# Reshaping a minibinder for a bacterial Hsp70

The surface this binder covers centers on a helix that offers tyrosine rings alongside charged and polar side chains, with loops on either side. It belongs to an Hsp70 family protein from Thermodesulfobacteriota, and the sequence used here may represent just one domain.

Target: MKYGLDFGTSNSDISYNNGNSVEVLPIEPTSRAKEIMASLWFFDYEDEFWSFGKSAYEQYTETLGEGRLIQSLKKYLSDPTLKNTYVHKRTVDFDELVMLFLKEMKEKADQLTGEDVRNITIGNPVNFSDSGKNDIALQRIEKGAQDAGF

The binder is a helical miniprotein of 94 residues.

Starting design: SNLEDLLEEEENFEGLTEDEIIPVIILQIILLLVAIHAWVKANPDSKKGKKIKKKLKVAKKILMEQLKNLDKETLKDIKKLKKFVKDIMKEVNQ

Folding the sequences together gives this model.
């Protein structure tokens, strides 16, 4: 597996095995911790586009909140009754939100490695569930990764 | 999402590095700015509203510059901005 993906409630990262060593990729090059991408989504109501991680912070600040900020999504993935949310003009599935975020991570990672990597290991589940809830959240993250092109 | 809950969250950062704490505080600052902005929009013609709008613009500019230079910011610098923004919110509530 060339990539190791950690999709967290607050922070996410992605590691790369180049055959000799494993490194956590600096997918947020302008951040203090360049390897850490905040698990944030922002949808700009006026221009109708998604931004993620640090860019979500920047757009939320720039627009002074004229959009939809989504945070802590992983927290809700263990509950199968929580499927979607309304954003601007349509219903958006939580599974789509997972896919969109992971796609951004993949694009940033692939640009750094120069590869189109599709083989990944998905990291640890959240620490606050019984085993059934962890399995549900992991399955949704795995599906989102497949849909994002991993 | 509840501003009061976010502001009253204990700064229980035990076991967290500065790199892990700073993003949390940045988000707290942004949510305060958003709340202040919403209040300014609801009070556009008041003398108080115009005064707070000017302070909001200053705070937004400082935060945008800090976001561009995040790798160089210290926890002390970020907390100083948070206090400035909290003082604006206090003025809103007077």

Every structure and outcome below is computed, so the binding effects are plausible forecasts with no measurement behind them. Each candidate makes one or more swaps in the binder and is compared with the best design so far.

## 1. What does tyrosine do at position 67?

The first swap is p.Leu67Tyr, in the binder's third helix. The leucine rests against target Glu58, and its backbone hydrogen-bonds to target Lys54.

Prediction: The calculation strongly disfavors it. Tyrosine keeps those contacts and adds target Tyr57 and Thr61, but salt bridges from binder Lys60 and Asp71 disappear. The larger ring may gain its contacts at its neighbors' expense.

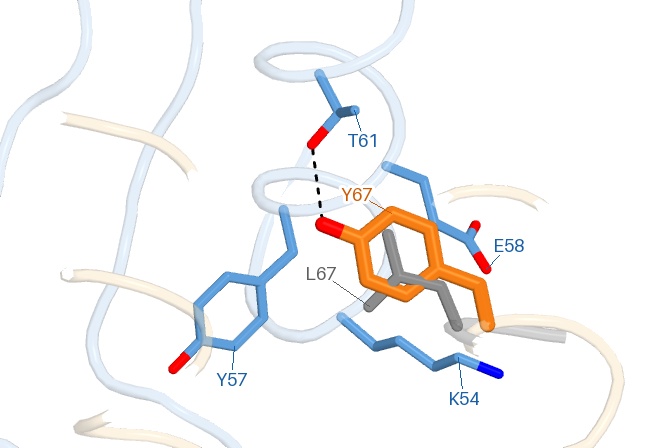
The swap p.Leu67Tyr beside target Lys54, Tyr57, Glu58 and Thr61, with the old side chain gray, the new one orange and the target blue. Only one of the repeated predictions is pictured each time, with dashes for its possible hydrogen bonds; the text counts only contacts that most of the models share.

## 2. What if three leucines become aromatic?

This candidate combines p.Leu27Phe and p.Leu33Phe in the second helix with p.Leu56Trp in the third. Leu27 touches target Tyr57, while the other two only graze target Leu64.

Prediction: The trio is heavily disfavored, and no reliable binding arrangement emerges. Crowding is a possible cause, though no single ring can be blamed.

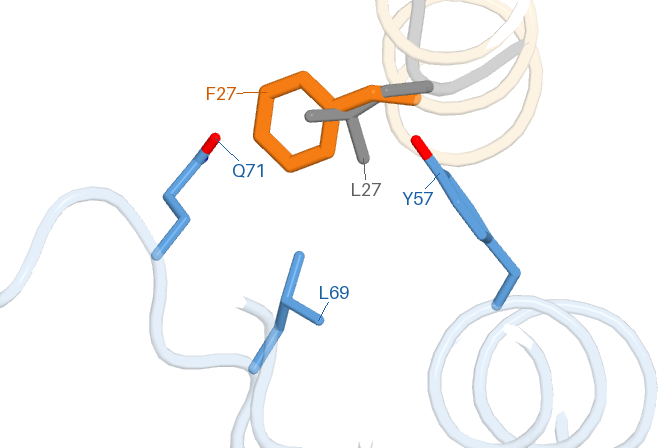
The swap p.Leu27Phe, overlaid on the earlier pose, near target Tyr57, Leu69 and Gln71.

## 3. Does position 83 matter?

The swap p.Lys83Gln removes a positive charge from the fourth helix, where the lysine has no lasting contact with the target.

Prediction: The calculation favors it, making this the best design so far. Glutamine makes no lasting contact either, so the interface does not explain the gain.

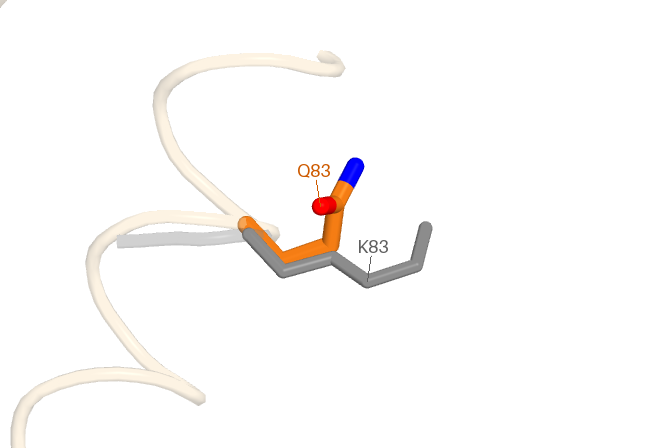
The swap p.Lys83Gln, with no target residue close enough to draw.

## 4. How do one helix swap and two loop swaps combine?

Here p.Val34Ile joins p.Asp71Asn and p.Glu73Tyr. Val34, in the second helix, touches target Tyr60 and Gly65. In the loop after the third helix, Asp71 pairs backbones with target Thr30 and forms a salt bridge with target Lys34. Glu73 hydrogen-bonds through its backbone to target Arg32.

Prediction: This set is strongly favored, and all three swaps carry forward. Ile34 also touches target Leu64. The loop loses its salt bridge but keeps its backbone bonds, and binder Leu70 adds one to target Thr30. This candidate alone cannot apportion the credit.

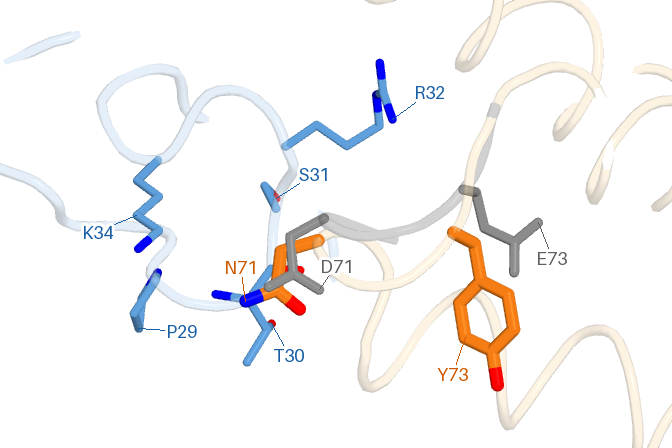
The swaps p.Asp71Asn and p.Glu73Tyr beside target Thr30, Arg32 and Lys34.

## 5. Valine or isoleucine at position 34?

The swap p.Ile34Val reverses just one of those changes. Isoleucine lies against target Tyr60, Leu64 and Gly65.

Prediction: Valine is disfavored, so isoleucine stays. The same target residues remain in reach, suggesting that isoleucine's extra carbon fills this nonpolar patch more snugly. It probably supplies part of the previous gain.

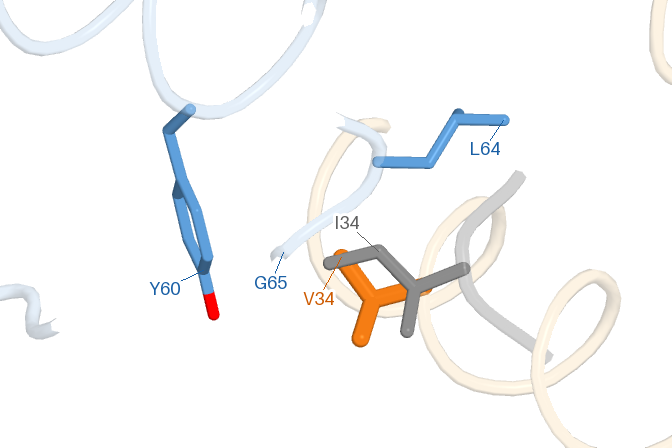
The swap p.Ile34Val against target Tyr60, Leu64 and Gly65.

## 6. What happens when proline becomes arginine?

The swap p.Pro23Arg falls in the second helix, where the proline only brushes target Tyr57.

Prediction: Arginine is favored and joins the best design so far. It hydrogen-bonds to target Asn11 and the backbone of Ser10, lies against Ala38 and Tyr57, and bonds to Tyr57 through its own backbone. Binder Lys41 loses a salt bridge to target Glu66. A long side chain with a hydrogen-donating tip seems suited to reaching the polar loop, and removing proline may also steady the helix.

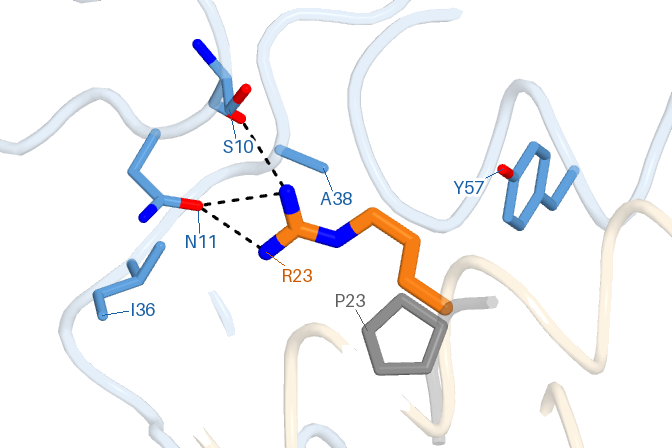
The swap p.Pro23Arg among target Ser10, Asn11, Ala38 and Tyr57.

## 7. How does methionine fare at position 26?

With p.Ile26Met, a flexible side chain replaces a branched one that leans on target Tyr57 from the second helix.

Prediction: The calculation disfavors this by a wide margin. Methionine finds no stable partner, binder Arg23 loses its backbone bond to target Tyr57, and binder Leu27 leaves target Tyr60. Isoleucine's compact shape may help seat this whole stretch.

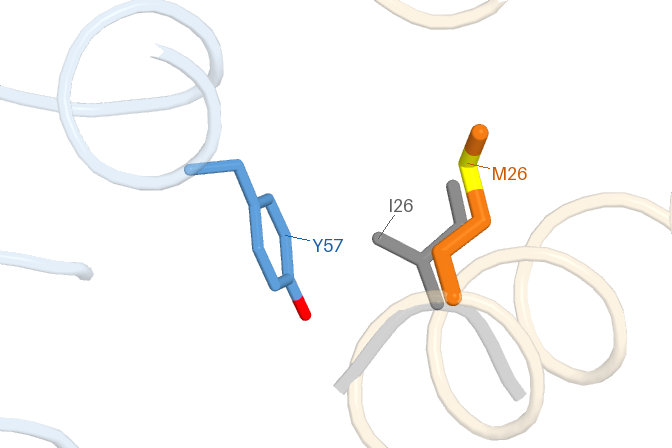
The swap p.Ile26Met beside target Tyr57.

## 8. What about three widely spaced swaps?

This candidate carries p.Phe13Tyr, p.Leu63Tyr and p.Met89Val. Leu63, in the third helix, touches target Thr61. Phe13, in a loop, and Met89, in the fourth helix, have no persistent target partners.

Prediction: The combination is strongly disfavored. Tyr63 still meets target Thr61, but binder Ile30 shifts from target Tyr57 toward Thr61, and Leu27 loses target Tyr60. The new ring may displace the second helix, though the other swaps could affect the binder's fold.

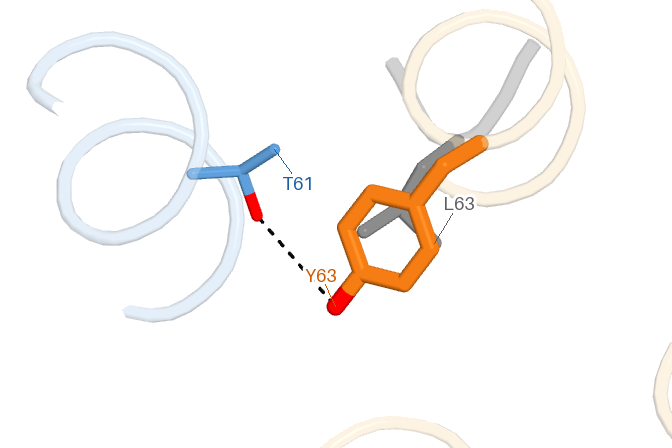
The swap p.Leu63Tyr beside target Thr61.

## 9. How does a longer chain sit at position 34?

The swap p.Ile34Met returns to the isoleucine that covers target Tyr60, Leu64 and Gly65.

Prediction: Methionine is disfavored. It keeps those partners, yet binder Leu27 and Ile30 both lose target Tyr57. With valine also trailing, this spot appears to want isoleucine's particular size and shape.

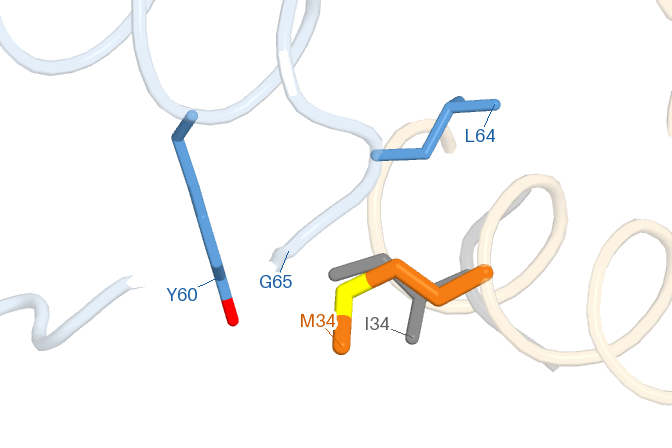
The swap p.Ile34Met against target Tyr60, Leu64 and Gly65.

## 10. What is the charge at position 19 worth?

The swap p.Asp19Asn neutralizes a second-helix residue that forms a salt bridge with target Arg32.

Prediction: The calculation is essentially indifferent, and aspartate stays. Asparagine hydrogen-bonds to the same arginine. That may be enough, with binder Glu18 still supplying a negative charge.

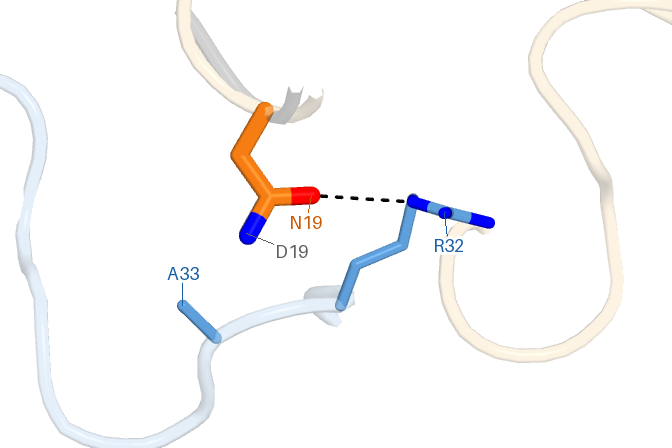
The swap p.Asp19Asn near target Arg32 and Ala33.

## 11. What do two methionines and an alanine change?

Next come p.Glu20Met, p.Leu63Ala and p.Leu67Met. Glu20, in the second helix, hydrogen-bonds to target Asn11. Leu63 touches target Thr61, and Leu67 contacts target Lys54, Tyr57 and Glu58.

Prediction: Together they are disfavored. Met20 loses the hydrogen bond, Ala63 hardly reaches Thr61, and Met67 trades Tyr57 and Glu58 for Thr61. Any of these losses could contribute.

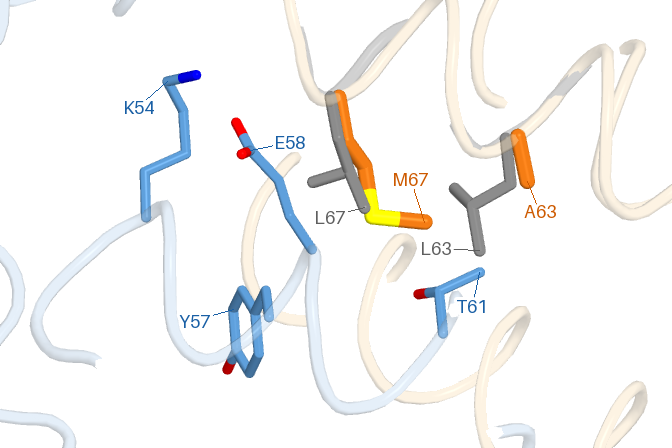
The swaps p.Leu67Met and p.Leu63Ala near target Lys54, Tyr57, Glu58 and Thr61.

## 12. What follows from changing two basic residues and a leucine?

This candidate joins p.Arg23Asp, p.Leu31Met and p.Lys60Phe. Arg23 links target Ser10, Asn11, Ala38 and Tyr57, while Leu31 touches target Tyr60. From the third helix, Lys60 lies along target Thr61, Glu62 and Leu64, holding Glu62 by a salt bridge and a hydrogen bond.

Prediction: The set is sharply disfavored, with no trustworthy pose. Aspartate lacks arginine's reach and phenylalanine cannot form a salt bridge, but their effects cannot be separated from the methionine's.

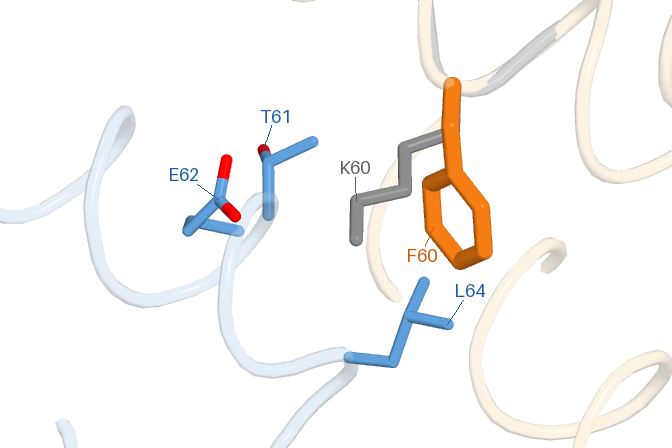
The swap p.Lys60Phe, overlaid on the earlier pose, near target Thr61, Glu62 and Leu64.

## 13. How do two aspartates and a tyrosine perform?

The swaps are p.Glu20Asp, p.Lys60Tyr and p.Asn71Asp. The outgoing residues hydrogen-bond to target Asn11, Glu62 and Thr30, respectively.

Prediction: The calculation strongly disfavors them, and the binder docks differently. Positions 60 and 71 lose their hold, while Asp20 only skims target Lys54 and Tyr57. Losing the lysine is a plausible cause, though it is again one change among several.

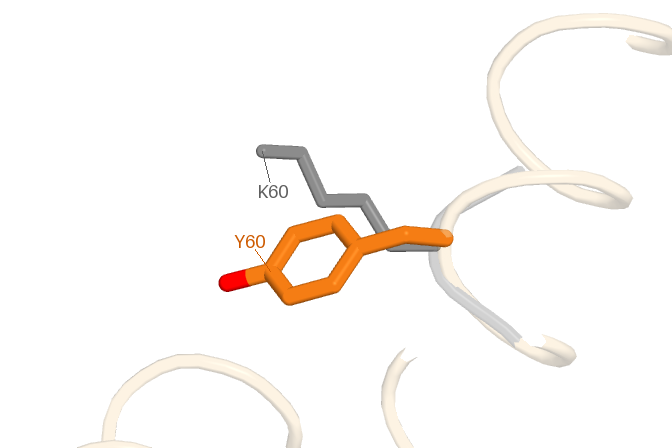
The swap p.Lys60Tyr, with the old binder overlaid on the new pose and no target residue close enough to draw.

## 14. What does a ring do at position 30?

The swap p.Ile30Tyr changes a second-helix residue that touches both target Tyr57 and Tyr60.

Prediction: Tyrosine is heavily disfavored. The binder adopts another pose, in which the new residue has no consistent partner. The space beside the target's two rings probably cannot take a third.

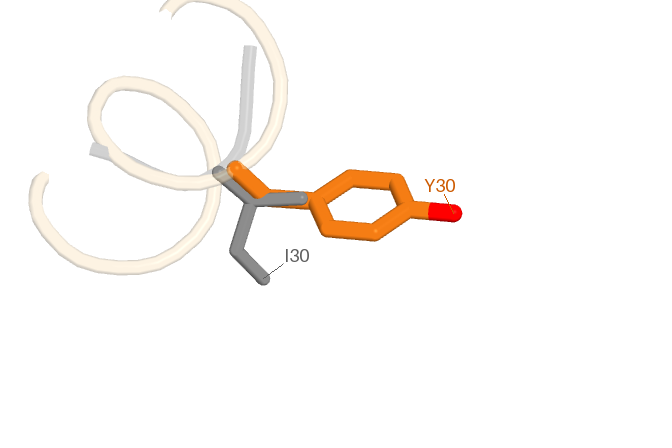
The swap p.Ile30Tyr, with the old binder overlaid on the new pose and no target residue close enough to draw.

## 15. Asparagine or aspartate at position 71?

Now p.Asn71Asp is made alone. The asparagine sits against target Thr30, and their backbones share a hydrogen bond.

Prediction: The calculation has no real preference, so asparagine remains. Aspartate keeps those contacts and restores the salt bridge to target Lys34. The backbone bond probably matters more than the charge, and this swap alone is unlikely to explain candidate 13.

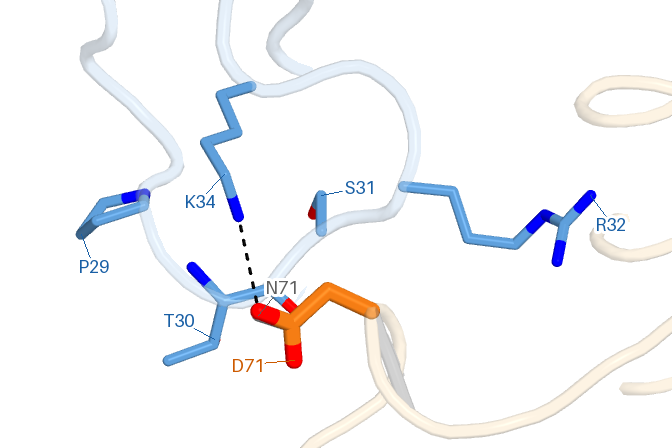
The swap p.Asn71Asp beside target Thr30 and Lys34.

## 16. What if three leucines go in different directions?

This candidate makes p.Leu31Ala, p.Leu67Lys and p.Leu70Tyr. Leu31 touches target Tyr60, and Leu67 meets target Lys54, Tyr57 and Glu58. Leu70, in the loop, pairs backbones with target Thr30 and nestles against Arg32 and Lys54.

Prediction: This group is strongly disfavored, and no dependable complex forms in the model. A cavity, a misplaced charge or excess bulk could each be responsible.

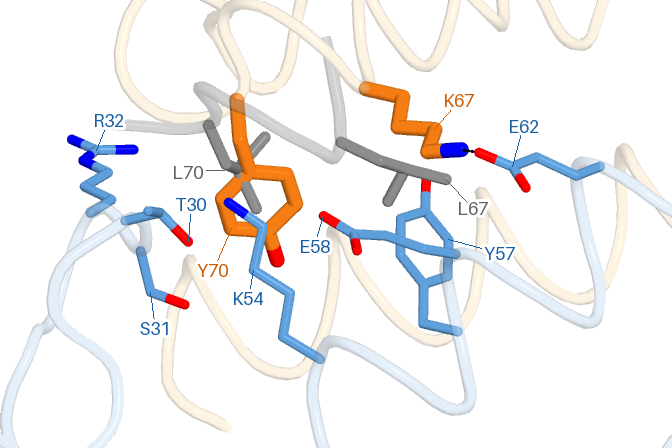
The swaps p.Leu67Lys and p.Leu70Tyr, with target residues including Thr30, Arg32, Lys54 and Glu58.

## What this target wants

The best design overall is candidate 6, carrying p.Pro23Arg, p.Val34Ile, p.Asp71Asn, p.Glu73Tyr and p.Lys83Gln. The calculation favors it strongly over the start and models its interface confidently.

Final design: SNLEDLLEEEENFEGLTEDEIIRVIILQIILLLIAIHAWVKANPDSKKGKKIKKKLKVAKKILMEQLKNLNKYTLKDIKKLKQFVKDIMKEVNQ

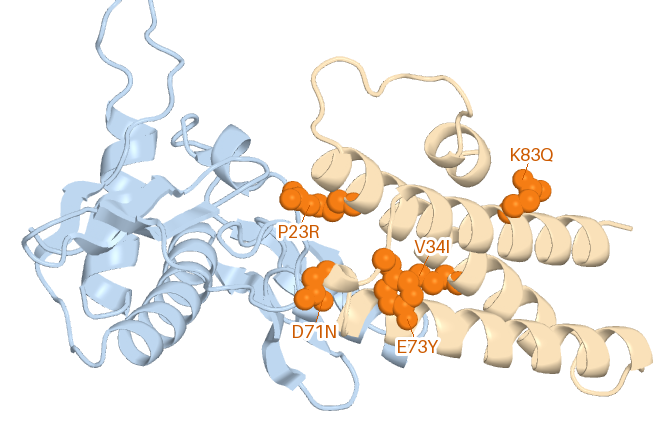
The final complex, with the target pale blue, the binder pale orange and side chains that differ from the start as orange spheres.

The predictions favor closely fitted aliphatic side chains over target Tyr57, Tyr60 and Leu64: isoleucine at binder positions 26, 30 and 34, alongside leucine at 27 and 31. Binder Leu63, Met64 and Leu67 cover the same target helix around Glu58 and Thr61.

Around that core, they favor arginine at binder position 23, reaching target Ser10 and Asn11. Binder Lys60, paired with target Glu62, looks worth keeping, although it is only ever changed alongside other residues. The binder's loop at 70 to 73 holds target Thr30 and Arg32 largely through backbone bonds. Aspartate and asparagine serve about equally at binder positions 19 and 71. Gln83 helps for reasons the contacts leave open, and Tyr73 is never tested alone.

The calculation argues against tyrosine at binder positions 30 and 67, methionine at 26 and 34, and valine at 34. Across these models, reaching more target residues is no guarantee of improvement, and a swap that unsettles the contacts around target Tyr57 and Tyr60 is one to avoid.